# Designing a nanobody against a PIN family toxin

The target is a putative bacterial toxin-antitoxin system toxin component of the PIN family.

Target sequence, possibly one domain of the protein: MRVMLDTNVLISMALFPNPQVLRIMEVVTWKYDLVISTYVIDEFREVVARKFPGYLSSVDRFLARLDYESAVMPLHIPENLYQIRDPNDYPILYAATHSNVDIFVTGDKDFADVRLTYPEILTPAEFLERYADGKSIVE

Starting nanobody, numbered sequentially along the chain: EVQLVESGGGLVQAGGSLRLFCAASGFTFSDYNFAWLRQAPGKRREWVALISIPDITYYADSVKDRFTISRDNAKNTVSLQMNSLKPEDTAIYFCARIDLDGSFLWGQGTQVTVSS

Here is the predicted structure of the unmutated complex.
């Protein structure tokens, strides 16, 4: 089962883990295949360079050590495939639907208006409720 | 060799304070997030406090406002200041490096015993 994460989840994994994020890291890395699109990687680096510039080298080492598949995305995306409120989320939704992933994990509620049966679009909490089986070593 | 070594545990009366230390060696300390966890007899290990690379901290509800986690990148140490200790805080306390897969590299632990 292949799981894609959005940019904010990835930032939290690298720099600001909390107990919920730690459980996502455990479940995804031990049980599933982590997929990260080139759009998410580019946005992740851009956000860190702008908001957290002292940590860019830490982030680069994090990405180099993380076990994931990079989903290479095209420069040109067909227009009007999806109706979405924030145009900045359109490339992210395109990546989720064209990377052959089963699950897309995002905290952004704007994706709730997208009527898709595949992939599953879940919040971090919904993902853990459905796919974490209580095997964490920490409560 | 990668190592975490906890110290500062002991016996203390309820209402008292202790400061725990964790000395790290064998890896680039500033590249990692750290946590303190604890395990009471017959219970599962539970997280207590976490400190991220940019020094953002998180606390379990049971210790919030009593415990303070900190790190010193120059000394490669993580610390846990524990105030207003309760008998329920009695446990073995572990320092942990948080690895990329969400697992932990553990120290050996230090015993904290809070008498009533």
């Amino acid at each position: 089962m292949r799981v894609m994460l959005d940019t904010n989840v990835l930032i939290s994994m690298a720099l600001f883990p909390n107990p919920q994020v730690l459980r996502i890291m455990e479940v995804v890395t031990w049980k599933y295949d982590l997929v990260i699109s080139t759009y998410v990687i580019d946005e992740f680096r851009e956000v860190v360079a702008r908001k957290f510039p002292g940590y860019l080298s830490s982030v680069d080492r994090f990405l180099a050590r993380l076990d994931y598949e990079s989903a290479v995305m095209p420069l040109h995306i067909p227009e009007n495939l999806y109706q979405i409120r924030d145009p900045n989320d359109y490339p992210i939704l395109y990546a989720a639907t064209h990377s052959n992933v089963d699950i897309f994990v995002t905290g952004d509620k704007d994706f709730a208006d997208v009527r898709l049966t595949y992939p599953e679009i879940l919040t971090p909490a919904e993902f853990l409720e459905r796919y974490a089986d209580g095997k964490s070593i920490v409560e | 060799e990668v190592q975490l070594v906890e110290s500062g545990g002991g016996l203390v009366q309820a209402g008292g304070s202790l400061r725990l230390f964790c000395a790290a060696s064998g890896f680039t300390f500033s590249d990692y997030n750290f946590a303190w966890l604890r395990q009471a007899p017959g219970k599962r290990r539970e997280w207590v406090a976490l400190i991220s690379i940019p020094d953002i901290t998180y606390y379990a509800d049971s210790v919030k406002d009593r415990f303070t986690i900190s790190r010193d990148n120059a000394k490669n140490t993580v610390s846990l200041q524990m105030n207003s200790l309760k008998p329920e805080d009695t446990a073995i306390y572990f320092c942990a490096r948080i690895d990329l897969d969400g697992s932990f590299l553990w120290g050996q632990g230090t015993q904290v015993t809070v008498s009533s």

All structures and binding effects described here are computed predictions, not measurements.

## D55G

Would D55G likely compromise the binder's hold on the target?

Unlikely; the predicted hold stays about the same. The binder's D55, in CDR2, has no lasting contact with the target, and neither does the glycine that replaces it. Elsewhere, the binder's D31 gains a hydrogen bond to the target's S58, with no evident benefit. The starting design remains the incumbent, the best design so far.

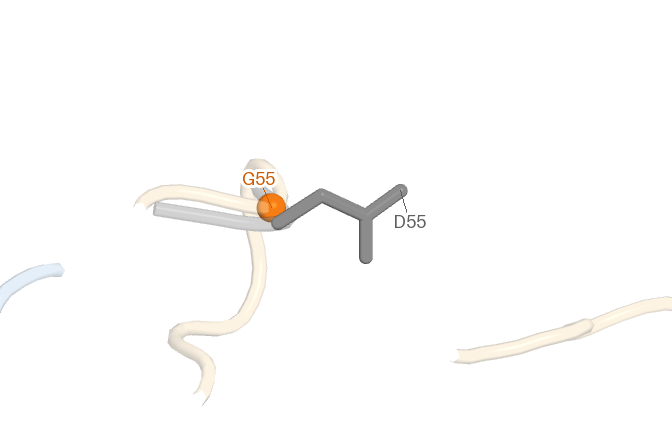
D55G has no target residue near enough to draw; in the close-ups, the old side chain is gray, the new one orange and the target's residues blue. Dashes in these pictures mark polar contacts in a single prediction; only those that persist from model to model count as bonds in the text.

## L100K

After L100K, how well does this binder bind?

Probably less well than before, and the change is dropped. The binder's L100, in CDR3, rests against F62 and R65 on a target helix. The lysine variant cannot be placed reliably on the target, so its contacts are unknown. A plausible cause is that a positive charge replaces a nonpolar group beside an aromatic ring and an already positive arginine.

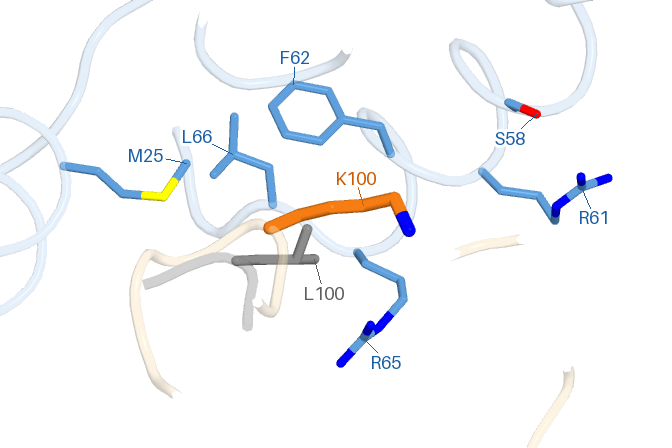
L100K is shown with the target's M25, S58, R61, F62, R65 and L66.

## S52A

Would the S52A variant bind the target better or worse than the incumbent?

Worse, by prediction. The binder's S52, in CDR2, makes a hydrogen bond to the backbone of the target's L15. Alanine is nearly the same size but lacks the hydroxyl, and the variant has no dependable modelled position. This suggests that the hydrogen bond helps to seat the loop. Serine stays.

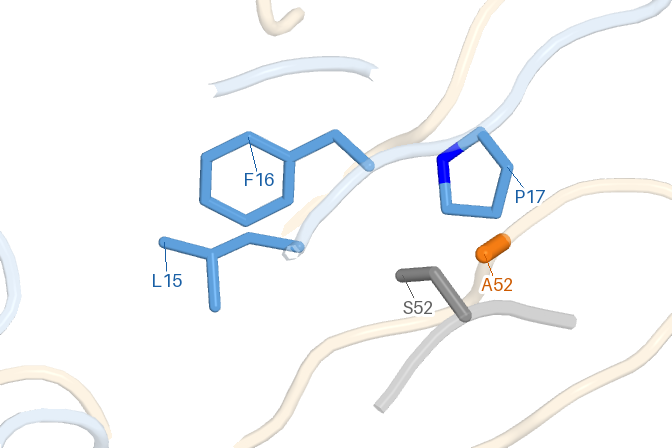
S52A is shown with the target's L15, F16 and P17.

## S52E

Does S52E leave the binder binding the target better or worse than the incumbent?

Much worse, according to the prediction, and how the variant would sit is uncertain. Glutamate is polar, but its carboxylate normally cannot donate a hydrogen bond as serine's hydroxyl can. It also brings extra length and a charge to a spot close against the backbone of the target's L15, which may account for the size of the loss. The change is discarded.

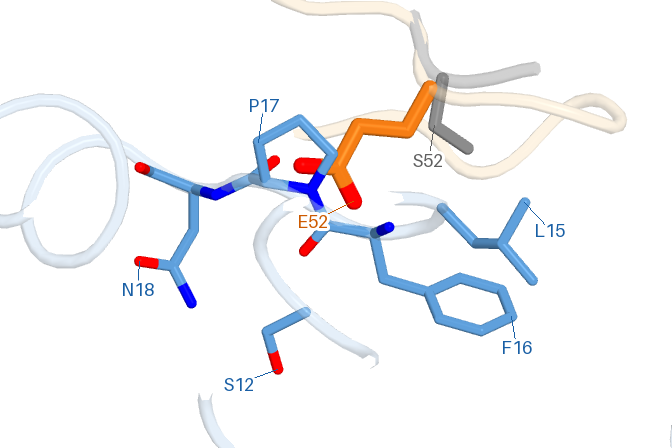
S52E, laid onto the earlier design's pose, is shown with the target's S12, L15, F16, P17 and N18.

## I56P

Is I56P expected to be affinity-enhancing or affinity-reducing?

It is expected to be reducing, so isoleucine is retained. The binder's I56, in CDR2, lies against the target's F16, and with proline no convincing arrangement of the complex emerges. Proline restricts the backbone and removes its amide hydrogen, so the trouble may lie in the shape of the loop more than in the loss of isoleucine's bulk.

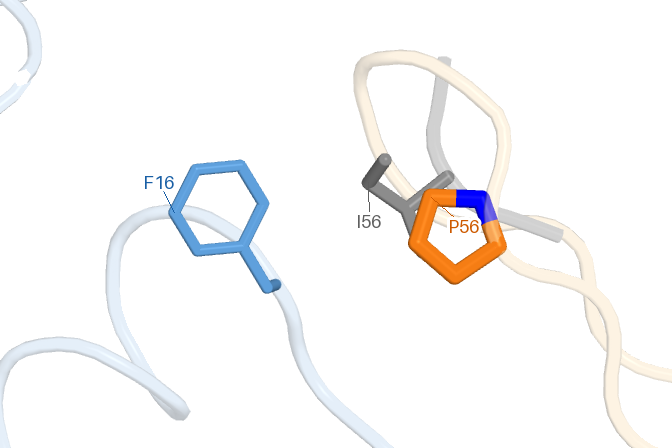
I56P is shown with the target's F16.

## L50F

Is the L50F variant predicted to bind the target more strongly?

No, it appears comparable. The binder's L50, at the start of CDR2, touches the target's P17 and L22. Phenylalanine keeps both contacts and also reaches the target's N18. There seems to be room for a ring here but no reward for it, and the incumbent stands.

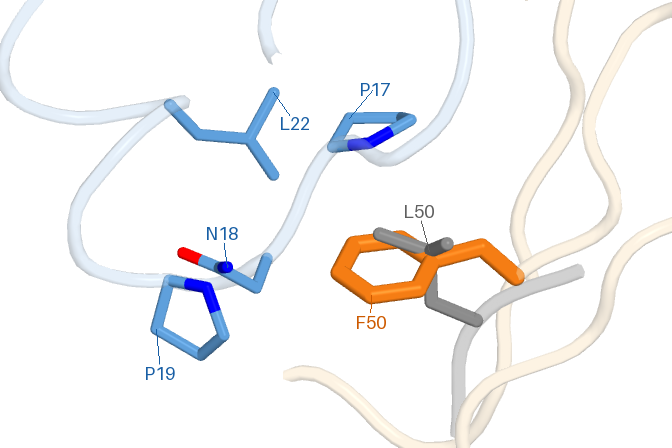
L50F is shown with the target's P17, N18, P19 and L22.

## I98D/G102T/F104Y

Would I98D/G102T/F104Y likely compromise the binder's hold on the target?

Yes, the predicted hold is severely weakened, and the variant's placement is unreliable. All three changes fall in CDR3. In the incumbent, I98 meets the target's L22, G102 only grazes its L22, M25 and E26, and F104 lies against its I137 and V138.

Aspartate puts a charge next to a leucine, threonine adds bulk where there was no side chain, and tyrosine brings a hydroxyl to a nonpolar contact. Any of these could be costly, but their effects cannot be separated. None is carried forward.

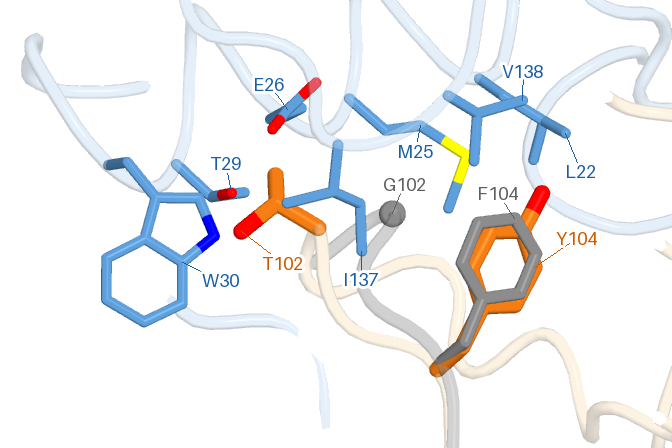
G102T and F104Y, laid onto the earlier design's pose, are shown with the target's L22, M25, E26, T29, W30, I137 and V138.

## S52I

After S52I, how well does this binder bind?

Probably less well than before, with no trustworthy picture of the complex. Isoleucine offers nonpolar bulk near the target's L15 and F16, but its side chain cannot make serine's hydrogen bond to the L15 backbone. Since alanine and glutamate also fall short, the simplest reading is that this position needs a small hydrogen-bond donor. The binder keeps S52.

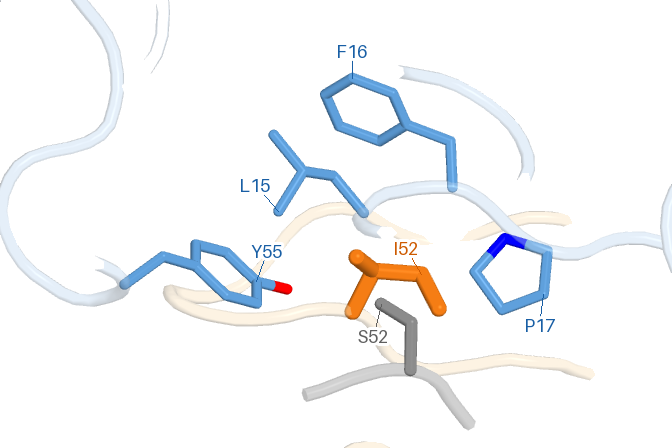
S52I is shown with the target's L15, F16, P17 and Y55.

## L100V

Would the L100V variant bind the target better or worse than the incumbent?

Much better, by prediction, and it becomes the new incumbent. Valine keeps leucine's contacts with the target's F62 and R65 and, although shorter, adds L66. A compact nonpolar side chain may let CDR3 settle closer to this patch, which would also fit the poor showing of the long, charged lysine.

Contacts shift elsewhere too. The binder's D31 gains a hydrogen bond to the target's S58, its framework R45 forms a backbone-to-backbone hydrogen bond with the target's E139, and its W47 reaches the target's L22. Meanwhile, the binder's L50 and P54 lose touch with the target's P17 and F16, respectively.

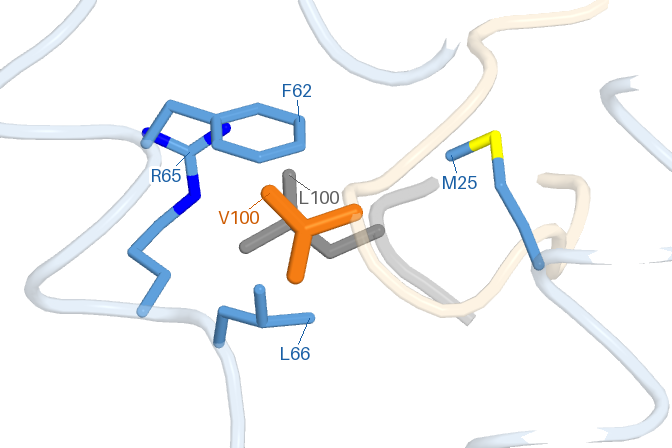
L100V is shown with the target's M25, F62, R65 and L66.

## Y32P/V100D/D101F

Does Y32P/V100D/D101F leave the binder binding the target better or worse than the incumbent?

Far worse, in the prediction, and the variant finds no well-defined position. In the incumbent, Y32 of CDR1 leans on the target's R65, and V100 sits against its F62, R65 and L66. The binder's D101 hydrogen-bonds through its backbone to the target's T29 and W30, and through its side chain to W30.

Proline removes an aromatic ring and constrains CDR1, aspartate puts a charge into a largely nonpolar patch, and phenylalanine replaces a small polar group with a bulky one. The blame cannot be assigned to any single change, and all three are dropped.

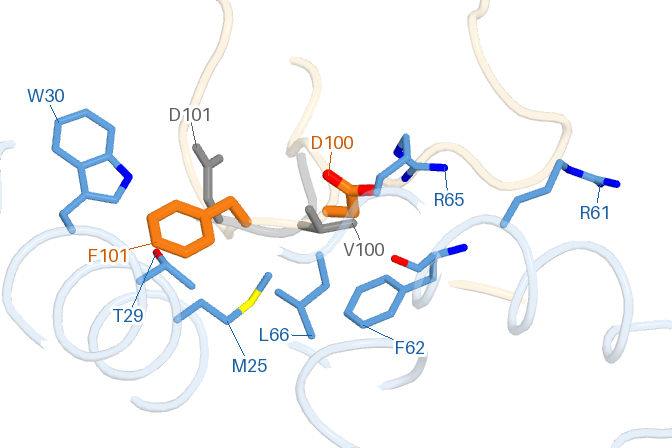
V100D and D101F, laid onto the earlier design's pose, are shown with the target's M25, T29, W30, R61, F62, R65 and L66.

## P54I

Is P54I expected to be affinity-enhancing or affinity-reducing?

It is expected to be enhancing. The binder's P54, in CDR2, touches the target's L15 and Y55. Isoleucine keeps these and extends to the target's F16 and F52, while the binder's neighboring I53 trades contact with Y55 for L15. The larger aliphatic side chain probably covers this cluster of leucine and aromatic rings more fully. P54I joins L100V in the incumbent.

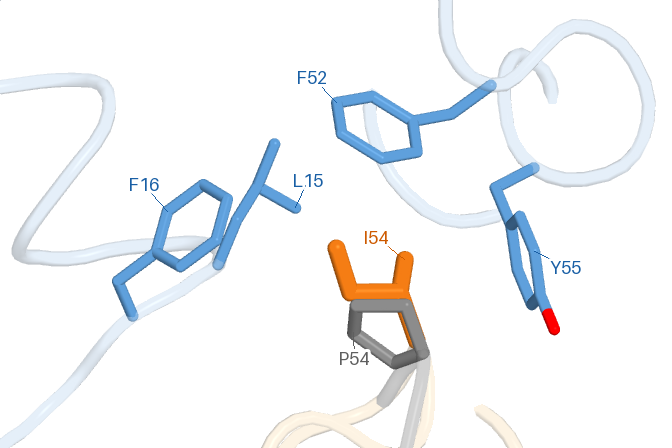
P54I is shown with the target's L15, F16, F52 and Y55.

## D99E

Is the D99E variant predicted to bind the target more strongly?

Yes, it appears to bind more strongly, and it takes over as the incumbent. The binder's D99, in CDR3, forms a salt bridge with the target's R65, whereas glutamate gives that up and merely brushes the target's M25. Elsewhere, the binder's D31 settles against the target's S58, and its S52 loses contact with the target's P17. These contacts do not explain the gain, though they suggest that the salt bridge is dispensable.

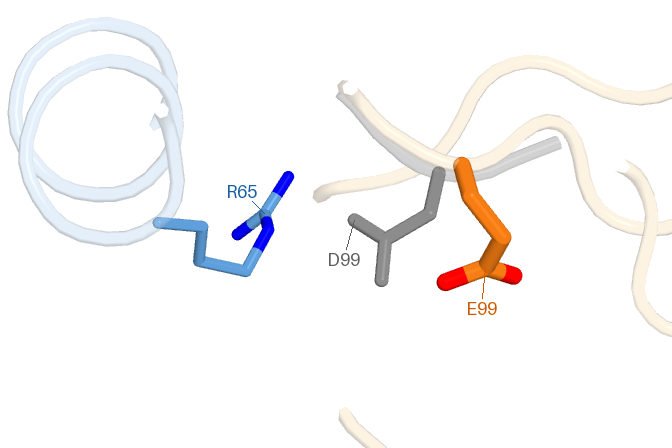
D99E is shown with the target's R65.

## I56V

Would I56V likely compromise the binder's hold on the target?

Unlikely; the hold probably stays the same. Valine meets the target's F16 as isoleucine does, so the extra carbon seems to matter little. The binder's N33 gains a hydrogen bond to the backbone of the target's M13, and its S52 regains the target's P17, while its D101 and F104 lose some contact with the target's W30 and I137, respectively. The incumbent is unchanged.

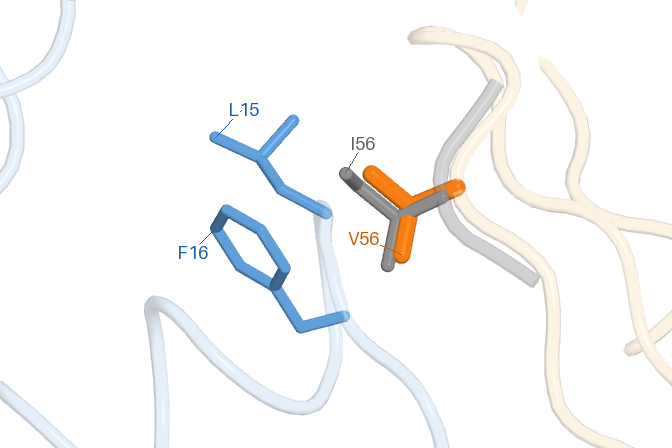
I56V is shown with the target's L15 and F16.

## I53A

After I53A, how well does this binder bind?

Probably far less well than before. In the incumbent, I53 of CDR2 nestles against the target's L15 and Y55, which alanine can hardly reach. The binder's N33 gains a hydrogen bond to the backbone of the target's M13, and its D101 loses a backbone hydrogen bond to the target's W30. Both shifts also accompany the neutral I56V, so the missing nonpolar bulk is the likelier cause. I53 stays.

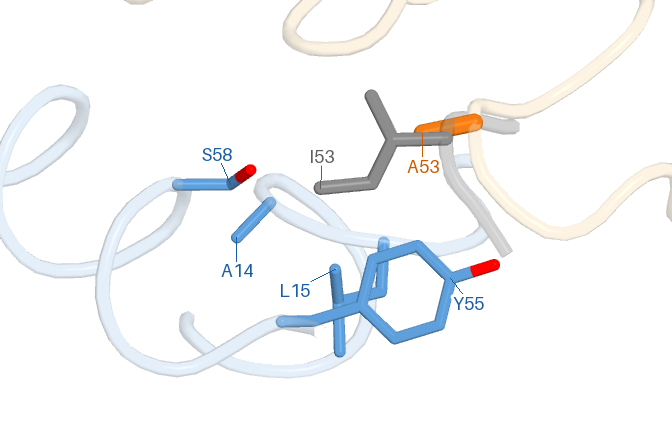
I53A is shown with the target's A14, L15, Y55 and S58.

## D101N

Would the D101N variant bind the target better or worse than the incumbent?

Neither; predicted binding is about the same. Asparagine preserves the binder's backbone hydrogen bonds to the target's T29 and W30 and still lies against both. It loses the side-chain hydrogen bond to W30 and a backbone-to-backbone one with the target's E26, and the binder's F104 slips away from the target's I137. The negative charge at this position therefore seems unnecessary, but the incumbent keeps aspartate.

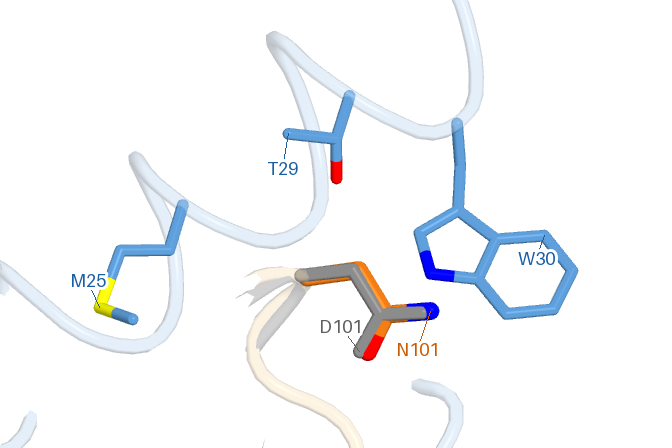
D101N is shown with the target's M25, T29 and W30.

## I56S/Y58W/V100P

Does I56S/Y58W/V100P leave the binder binding the target better or worse than the incumbent?

Better, by prediction, and all three changes enter the incumbent. Each new residue keeps its predecessor's partners: the binder's S56 touches the target's F16, its W58 covers the target's N18 and P19, and its P100 sits against the target's F62, R65 and L66. The binder's N33 gains a hydrogen bond to the backbone of the target's M13 and its S52 reaches the target's P17, while its D101 lets go of the target's W30.

Tryptophan offers a broader ring, and proline is compact and nonpolar like valine and may stiffen CDR3. Either could help, as could serine, but no variant isolates their contributions.

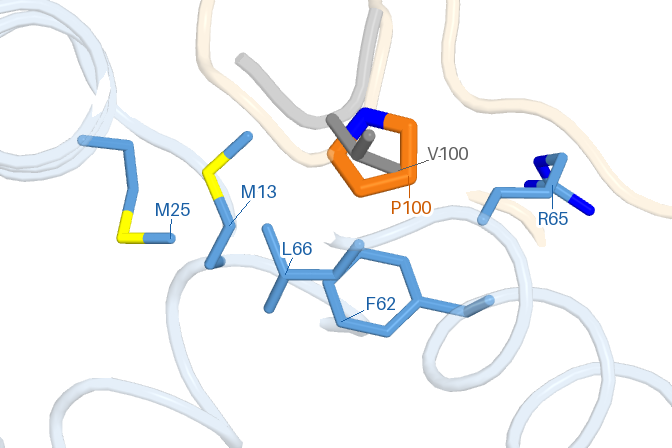
V100P is shown with the target's M13, M25, F62, R65 and L66.

## L50A

Is L50A expected to be affinity-enhancing or affinity-reducing?

It is expected to be neither. The binder's L50 now contacts the target's N18, P19 and L22, whereas alanine only skims P17. Neighbors may compensate, as the binder's W47 reaches the target's N18 and its I98 reaches the target's P17. The binder's D101 also recovers a hydrogen bond to the target's W30. Together with L50F, this suggests that size matters little here. Leucine remains.

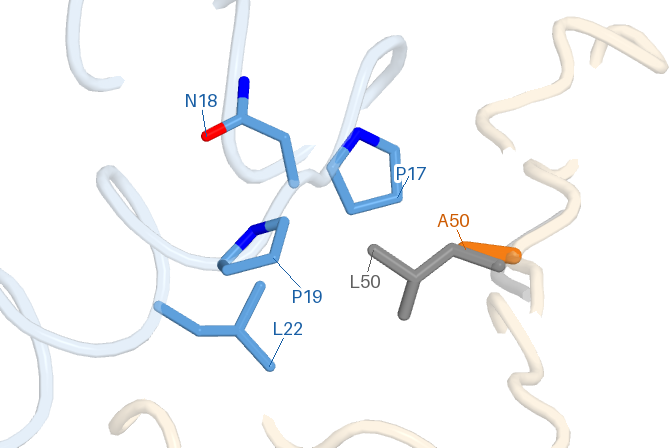
L50A is shown with the target's P17, N18, P19 and L22.

## N33H

Is the N33H variant predicted to bind the target more strongly?

No, it appears comparable, and the change is not kept. The binder's N33, in CDR1, hydrogen-bonds to the backbone of the target's M13 and A14 and touches P17. Histidine does all of this and also presses against A14, so either polar side chain seems able to serve. The binder's L50 exchanges the target's L22 for P17, and its S52 and F104 lose some contact with the target's L15 and I137, respectively.

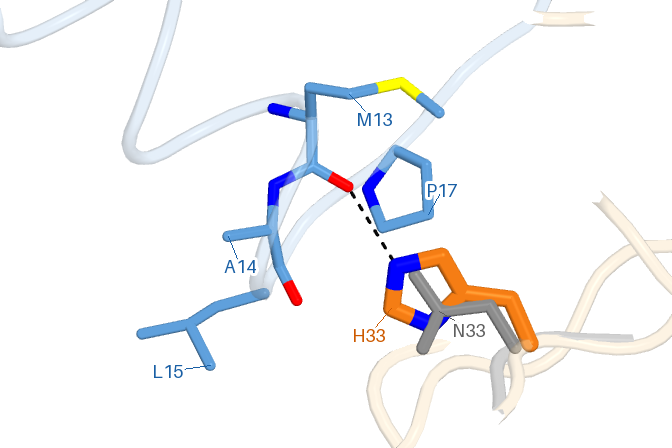
N33H is shown with the target's M13, A14, L15 and P17.

## The best design

The best design carries P54I/I56S/Y58W/D99E/L100P. It has a confidently modelled interface and is predicted to bind far better than the starting nanobody.

Its sequence: EVQLVESGGGLVQAGGSLRLFCAASGFTFSDYNFAWLRQAPGKRREWVALISIIDSTWYADSVKDRFTISRDNAKNTVSLQMNSLKPEDTAIYFCARIEPDGSFLWGQGTQVTVSS

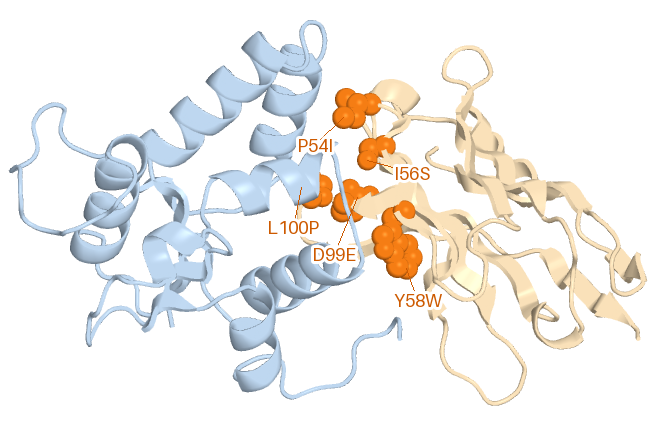
The whole final complex is shown with the target pale blue, the binder pale orange and the side chains that differ from the start as orange spheres.

## What this target wants from a binder

The predictions favor nonpolar side chains of the right size on two patches. The target's L15, F16, F52 and Y55 suit substantial aliphatic residues, with isoleucine at the binder's positions 53 and 54. Its F62, R65 and L66 suit a compact residue at the binder's position 100: valine or, in combination with other changes, proline.

They also favor polar side chains facing the backbone of the target's M13 to L15. Serine at the binder's position 52 outperforms every replacement tried, while position 33 accepts asparagine or histidine.

Other modelled contacts are not tested individually. The binder's D31 pairs with the target's R61, its I98 meets the target's L22, and its W58 covers the target's N18 and P19. Its L37, W47, F104 and W106 gather around I137 and V138 in the target's tail. The binder's positions 50, 55, 56 and 101 tolerate at least some substitution.

The predictions argue against shrinking the binder's I53, replacing its S52, or placing proline at 56 or lysine at 100. They also discourage, with less certainty about the cause, the combinations that bring aspartate to 98 or 100.